# Swapping side chains on a minibinder for an AraC-type domain

The starting design is a 92-residue minibinder that lays four strands against a loop-rich patch of its target, an AraC-type arabinose-binding/dimerisation domain-containing protein from Acidobacteriota. All structures and binding effects here are computed rather than measured, so they may be mistaken.

Target sequence, possibly one domain of the protein: MRSAAQSPFKVTHGAWGGLRPTELGERIQLRHLRGGASQACWLTMGAGSKVSTPGVAAECIVTVIEGRLTCLVLGNELQLLPTHHALIPPHVPFLLRAAGRTSATVLLHCSSTLPEWPELQAE

Starting binder: MSKIEKELKKAVKDFEKKNKDLYVKFYSQPGELFTIPVYRKDNKKKAVYSAAIYIDEKGKYKQESKAYKNKKSKKAVKKLDKKLEKIVKKHQ

The binder's first two strands meet a target loop, with Y27, Q29 and T35 covering target P90 through P93. On strand 3, binder S50 and A52 also rest against target P93. Binder Y54 and E64 lie against target L74 and hydrogen bond to the backbone of G75. Toward the target's C-terminus, binder Y39 reaches E119, binder K46, A47 and Y68 meet Q121, and binder K66 forms a salt bridge with E123.

Each candidate makes one swap in the reference, meaning the best binder so far, and is judged against it.

## 1. Y68->R

Y68->R, on strand 4, is predicted to strengthen binding greatly. The tyrosine touches only target Q121, whereas arginine also lies against P54 and E119. Its flexible, positively charged chain plausibly suits this acidic stretch of the target.

The pose shifts too. Binder L33 meets target P89, binder P37 meets target H91, and binder S50 hydrogen bonds to that histidine's backbone. In exchange, binder T35 gives up its backbone bond to H91 and its contact with P93, and binder K46 leaves Q121. Some of the gain may come from this reseating. The candidate becomes the reference.

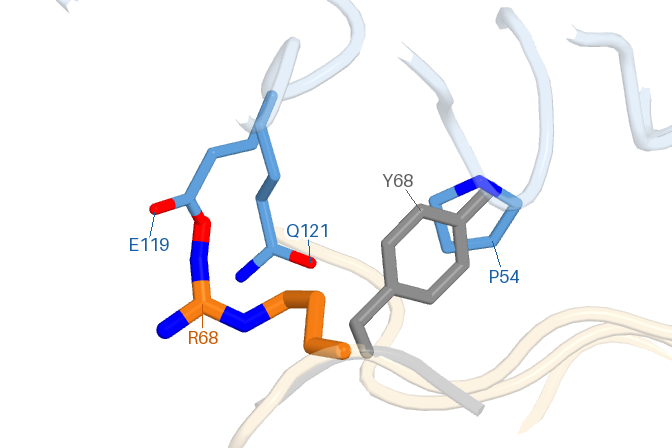
Y68->R near target P54, E119 and Q121, with the old binder laid onto the new pose, the old side chain gray, the new one orange and target residues blue. These views use one predicted model apiece and draw its polar contacts as dashes; only those that persist from model to model count as bonds in the text.

## 2. K66->Y

K66->Y, also on strand 4, is predicted to impair binding. Tyrosine keeps the lysine's contacts with target T53, P54 and P93 and adds S52, while the salt bridge to E123 disappears. Binder A47 and S50 gain contacts with target P54, but to no net benefit. A rigid, neutral ring may fit here less well than a flexible cation, and K66 stays.

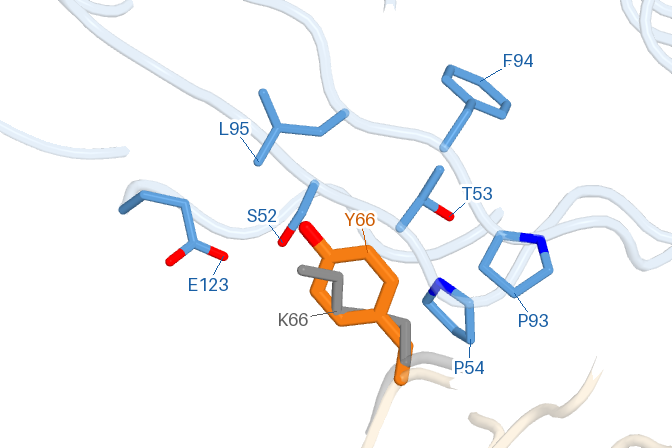
K66->Y among target S52, T53, P54, P93 and E123.

## 3. E64->L

With E64->L on strand 4, the candidate is expected to be a weaker binder. Glutamate hydrogen bonds to the backbone of target L74 and G75. Leucine sits against target V73, L74 and P93, but its side chain cannot accept hydrogen bonds. The added nonpolar contact apparently fails to replace that polar anchor, so the swap is dropped.

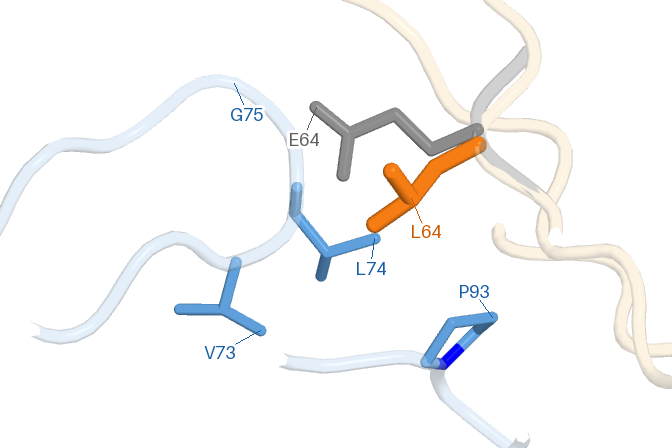
E64->L beside target V73, L74, G75 and P93.

## 4. P37->K

P37->K, on strand 2, is predicted to be highly deleterious. Proline rests against target H91, while the lysine candidate cannot be placed reliably on the target, leaving no new contacts to interpret. Proline's compact shape or its restraint on the backbone could be what matters. The reference is unchanged.

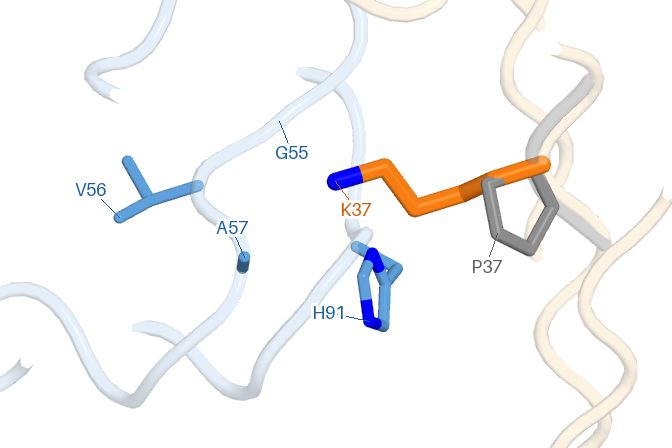
P37->K laid onto the earlier design's pose, with target G55, V56, A57 and H91.

## 5. A67->L

The strand 4 swap A67->L is predicted to be neutral. Alanine has no consistent contact with the target, and leucine only grazes target Q121. Neighboring side chains in a strand point opposite ways, so this one probably faces away from the surface that binder K66 and R68 engage. Alanine is retained.

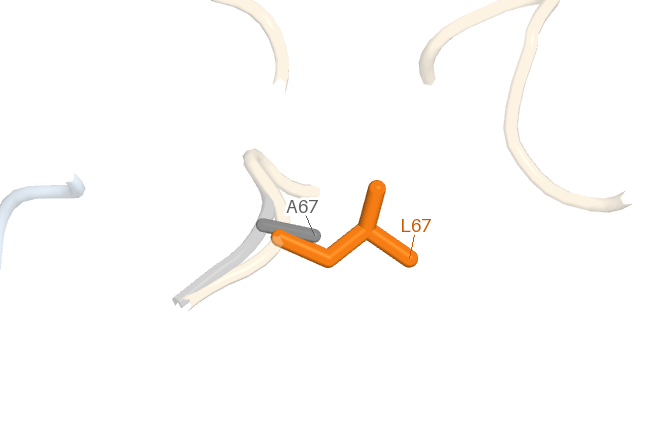
A67->L, with no target residue near enough to draw.

## 6. Y54->F

Y54->F, on strand 3, is predicted to leave binding about the same. Removing the hydroxyl removes the hydrogen bond to the backbone of target G75, but the ring still lies against L74 and G75. Elsewhere, binder K46 gains a salt bridge to target E119. The hydroxyl appears dispensable, although that new bridge could mask a cost. The reference keeps tyrosine.

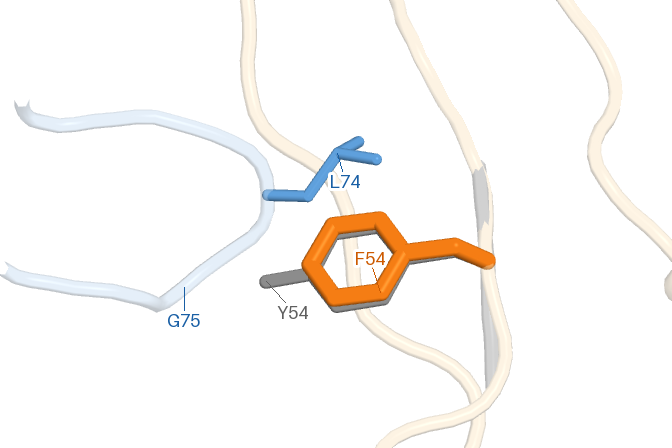
Y54->F next to target L74 and G75.

## 7. K66->R

K66->R is predicted to improve binding. Arginine keeps the contacts with target T53 and P93 and extends to F94 and L95, giving up target P54 and the salt bridge with E123. That bridge therefore seems inessential. The likely advantage is a longer cation whose flat guanidinium group can lie along the target strand. R66 joins R68 in the reference.

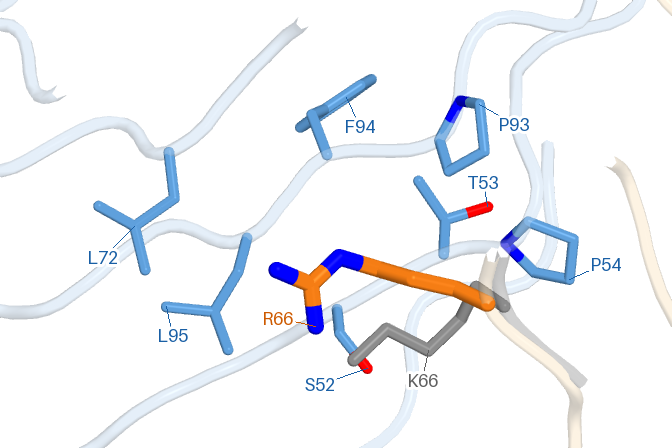
K66->R with target T53, P54, P93, F94 and L95.

## 8. Q29->Y

On strand 1, Q29->Y is predicted to weaken binding. Glutamine hydrogen bonds to the backbone of target P90, whereas tyrosine merely leans on that residue. Binder L33 also loses target V92, and binder K69 loses its backbone hydrogen bond to target Q121. Ring contact seems a poor substitute for a well-placed amide, and Q29 remains.

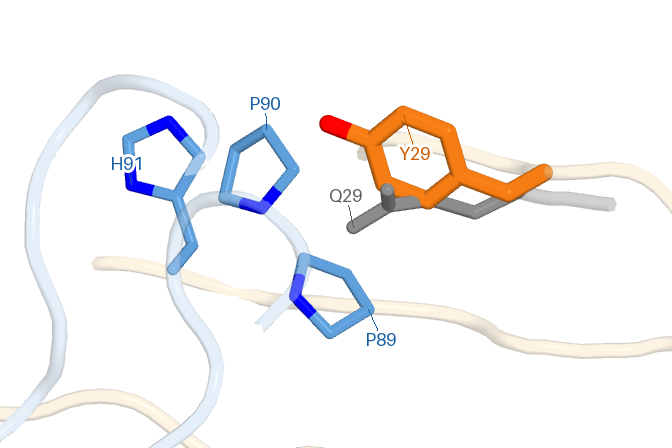
Q29->Y beside target P89, P90 and H91.

## 9. P37->K

P37->K, now made with R66 present, is again predicted to impair binding severely. The proline's contact with target H91 gives way to a complex with no dependable arrangement. Contacts cannot explain the loss, but the repeat suggests that a long, charged chain is unwelcome here in either background. Proline stays.

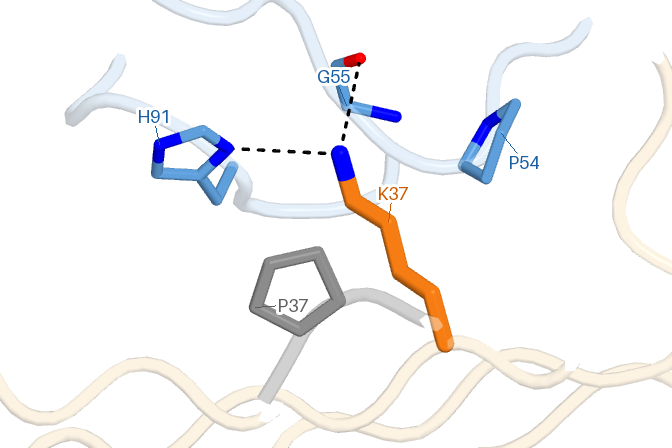
P37->K near target P54, G55 and H91.

## 10. E64->M

E64->M is predicted to be deleterious. Methionine touches target V73 and P93 but forfeits the glutamate's hydrogen bonds to the L74 and G75 backbone. New contacts elsewhere, including a salt bridge from binder R66 to target E123, do not compensate. Since both branched and flexible nonpolar chains fall short, the hydrogen bonds look like the important feature. E64 is kept.

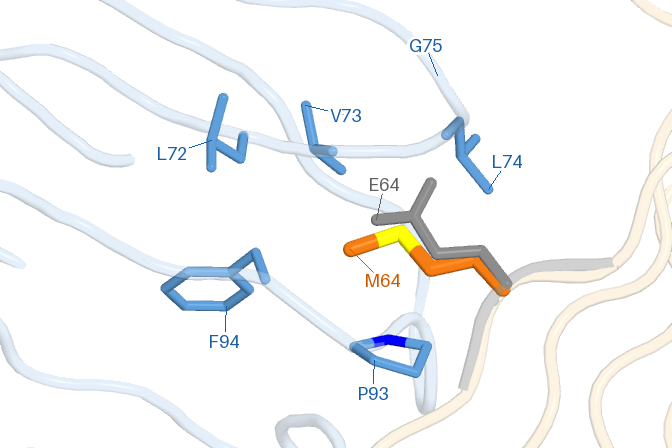
E64->M among target V73, L74, G75 and P93.

## 11. K69->I

Little change in binding is predicted for K69->I, in the loop after strand 4. The lysine's backbone hydrogen bond to target Q121 is replaced by a glancing contact, and binder L33 loses target V92. Neither interaction appears to contribute much, and the swap is not carried forward.

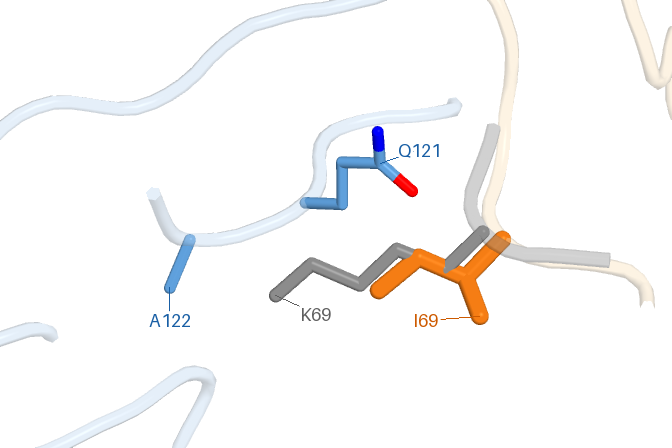
K69->I alongside target Q121 and A122.

## 12. V24->A

V24->A, on strand 1, is predicted to be neutral. Neither residue makes lasting contact with the target, which fits a position outside the interface that tolerates a smaller side chain. The reference keeps valine.

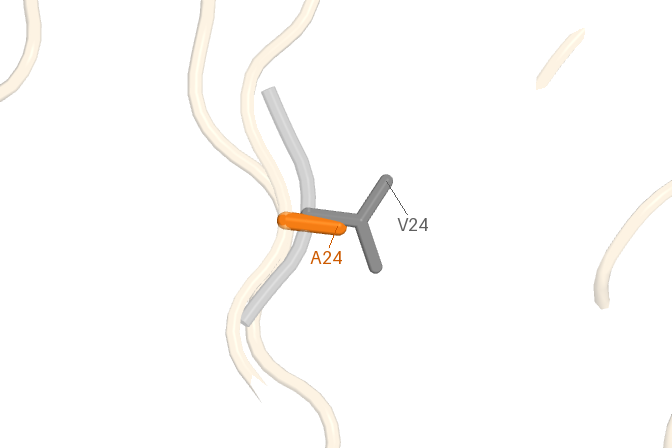
V24->A, with no target residue within drawing range.

## 13. L33->V

L33->V, on strand 2, is expected to give a much weaker binder. Leucine reaches target P89 and V92, while valine, a carbon shorter, holds no stable contact. Binder E64 also stops resting against target L74. The swap looks conservative, yet hydrophobicity seems to help here only if the side chain is long enough to reach the target loop. L33 stays.

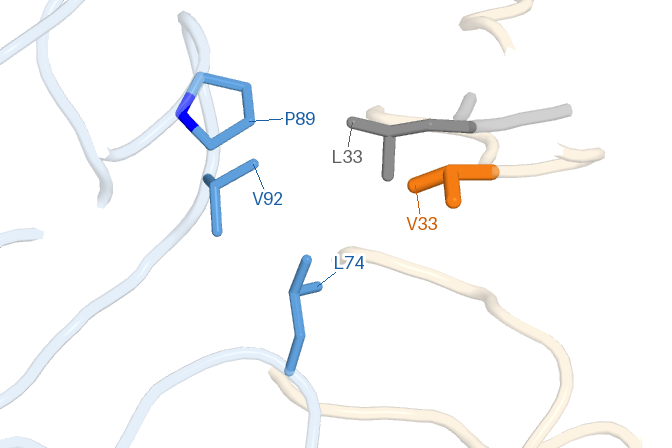
L33->V with target L74, P89 and V92.

## 14. Q29->L

Q29->L is predicted to impair binding. Leucine is close to glutamine in size, but it only brushes target P89 and P90 and cannot make the hydrogen bond to the P90 backbone. Together with the tyrosine result, this points to the amide as the useful part of binder Q29, which is retained.

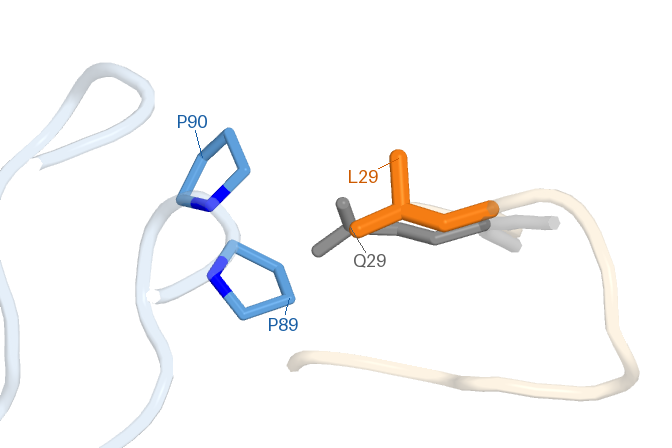
Q29->L next to target P89 and P90.

## 15. R68->Y

R68->Y, which restores the starting residue, is predicted to weaken binding sharply. Tyrosine holds target Q121 but loses P54 and E119. Binder T35 regains its bond to the backbone of target H91, while binder P37 and S50 lose that histidine and binder R66 leaves target P93. This partly undoes the first candidate's rearrangement, supporting the idea that R68 influences how the whole sheet sits. Arginine stays.

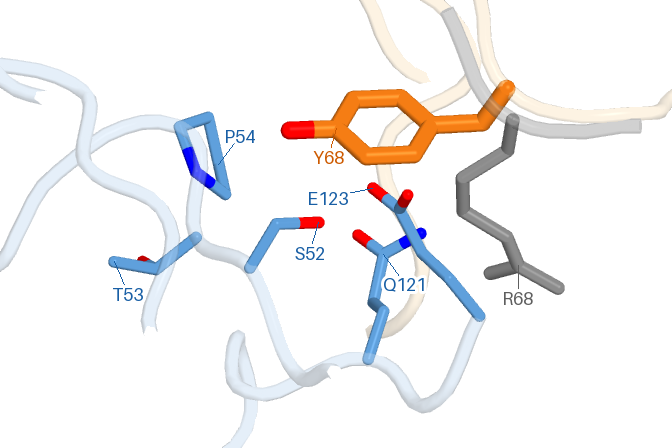
R68->Y near target T53, P54, Q121 and E123, with the old binder laid onto the new pose.

## 16. Y54->V

The Y54->V candidate is expected to be a weaker binder. Tyrosine lies against target L74 and hydrogen bonds to the L74 and G75 backbone, whereas valine scarcely reaches L74. Because phenylalanine is tolerated without a hydroxyl, loss of the ring is the likelier cause. The swap is discarded.

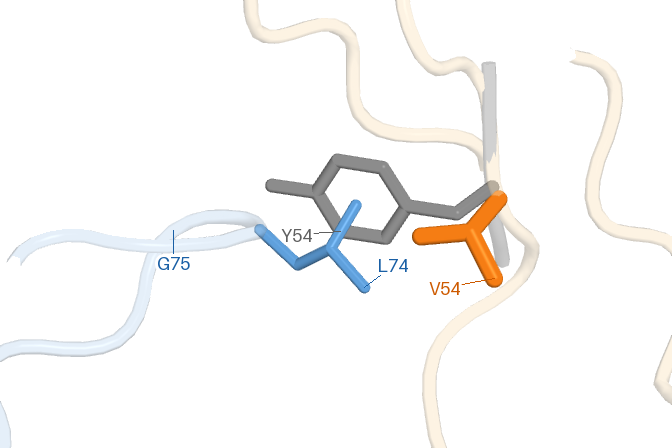
Y54->V beside target L74 and G75.

## 17. A47->S

A47->S, in a binder loop, is predicted to make no appreciable difference. Alanine skims target P54, and serine skims both P54 and G55 without finding a hydrogen bond partner on the target. Binder K69 loses its backbone bond to target Q121, again at little apparent cost. The reference stands.

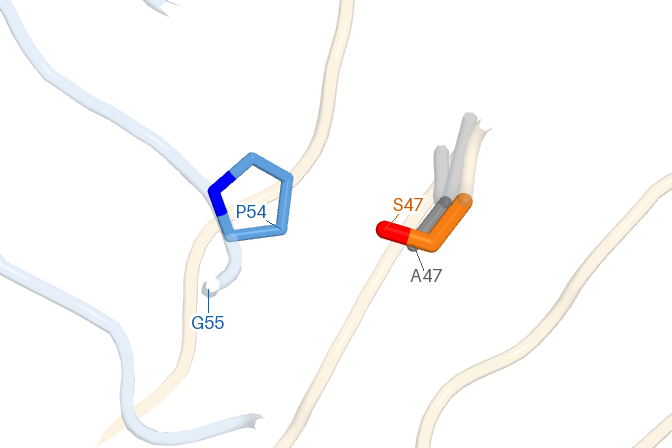
A47->S near target P54 and G55.

## 18. S50->G

S50->G, on strand 3, is predicted to be beneficial. Serine contacts target P54 and hydrogen bonds to the H91 backbone, while glycine makes only faint contact with target P54 and P93. Binder A47 settles against target P54, and binder L33 loses target V92. These contacts do not readily explain the gain, though removing the side chain may let the surfaces fit more comfortably. G50 enters the reference.

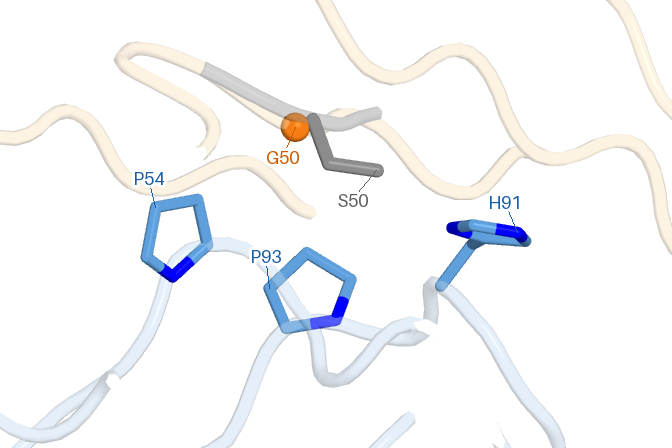
S50->G with target P54, H91 and P93.

## 19. Y54->L

Y54->L is predicted to weaken binding. Leucine maintains contact with target L74 but lacks the hydrogen bonds to the L74 and G75 backbone. Binder K45 picks up target P115, and binder R66 loses target T53. Set beside phenylalanine and valine, the result suggests that this site prefers a flat aromatic ring to an aliphatic chain. Tyrosine is kept.

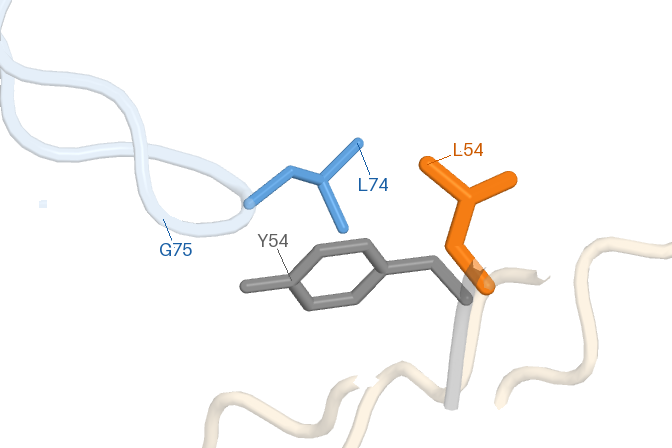
Y54->L alongside target L74 and G75.

## The resulting design and what the target favors

The best design carries Y68->R/K66->R/S50->G. It is predicted to bind far better than the starting design, and its interface is modelled with confidence.

Final binder: MSKIEKELKKAVKDFEKKNKDLYVKFYSQPGELFTIPVYRKDNKKKAVYGAAIYIDEKGKYKQESRARKNKKSKKAVKKLDKKLEKIVKKHQ

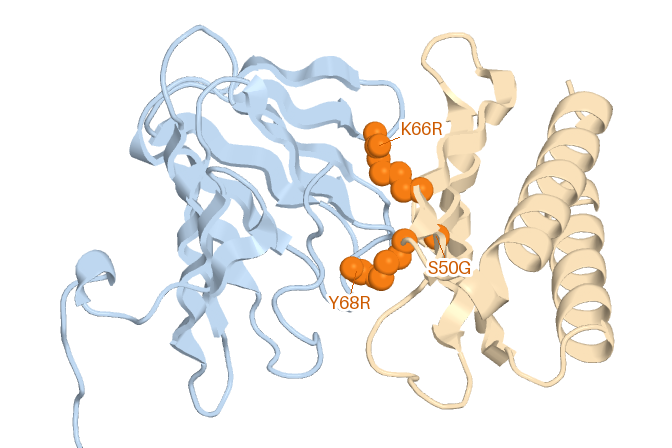
The final complex, with the target pale blue, the binder pale orange and side chains that differ from the start shown as orange spheres.

The predictions favor arginine at binder positions 66 and 68. R68 brings the largest gain and spans target P54, E119 and Q121, while R66 lies along target T53 and P93 through L95. Tyrosine is disfavored at both.

Along the target loop from P89 to H91, the favored binder residues are a hydrogen-bonding glutamine at 29, a leucine with enough reach at 33, and proline at 37. Valine at 33 and lysine at 37 carry especially large predicted penalties. Binder Y27 and T35 also touch target H91, but no swap tests them.

At target L74 and G75, the predictions favor binder E64 for its hydrogen bonds to the backbone, together with an aromatic ring at binder position 54, either tyrosine or phenylalanine. Glycine is preferred to serine at binder position 50, and the swaps tried at 24, 47, 67 and 69 make little difference.

The recurring thing to avoid is trading the hydrogen bonds of binder Q29 or E64 for more nonpolar contact. Although this target patch is rich in proline and other hydrophobic residues, the predictions favor keeping those polar partners for its exposed backbone.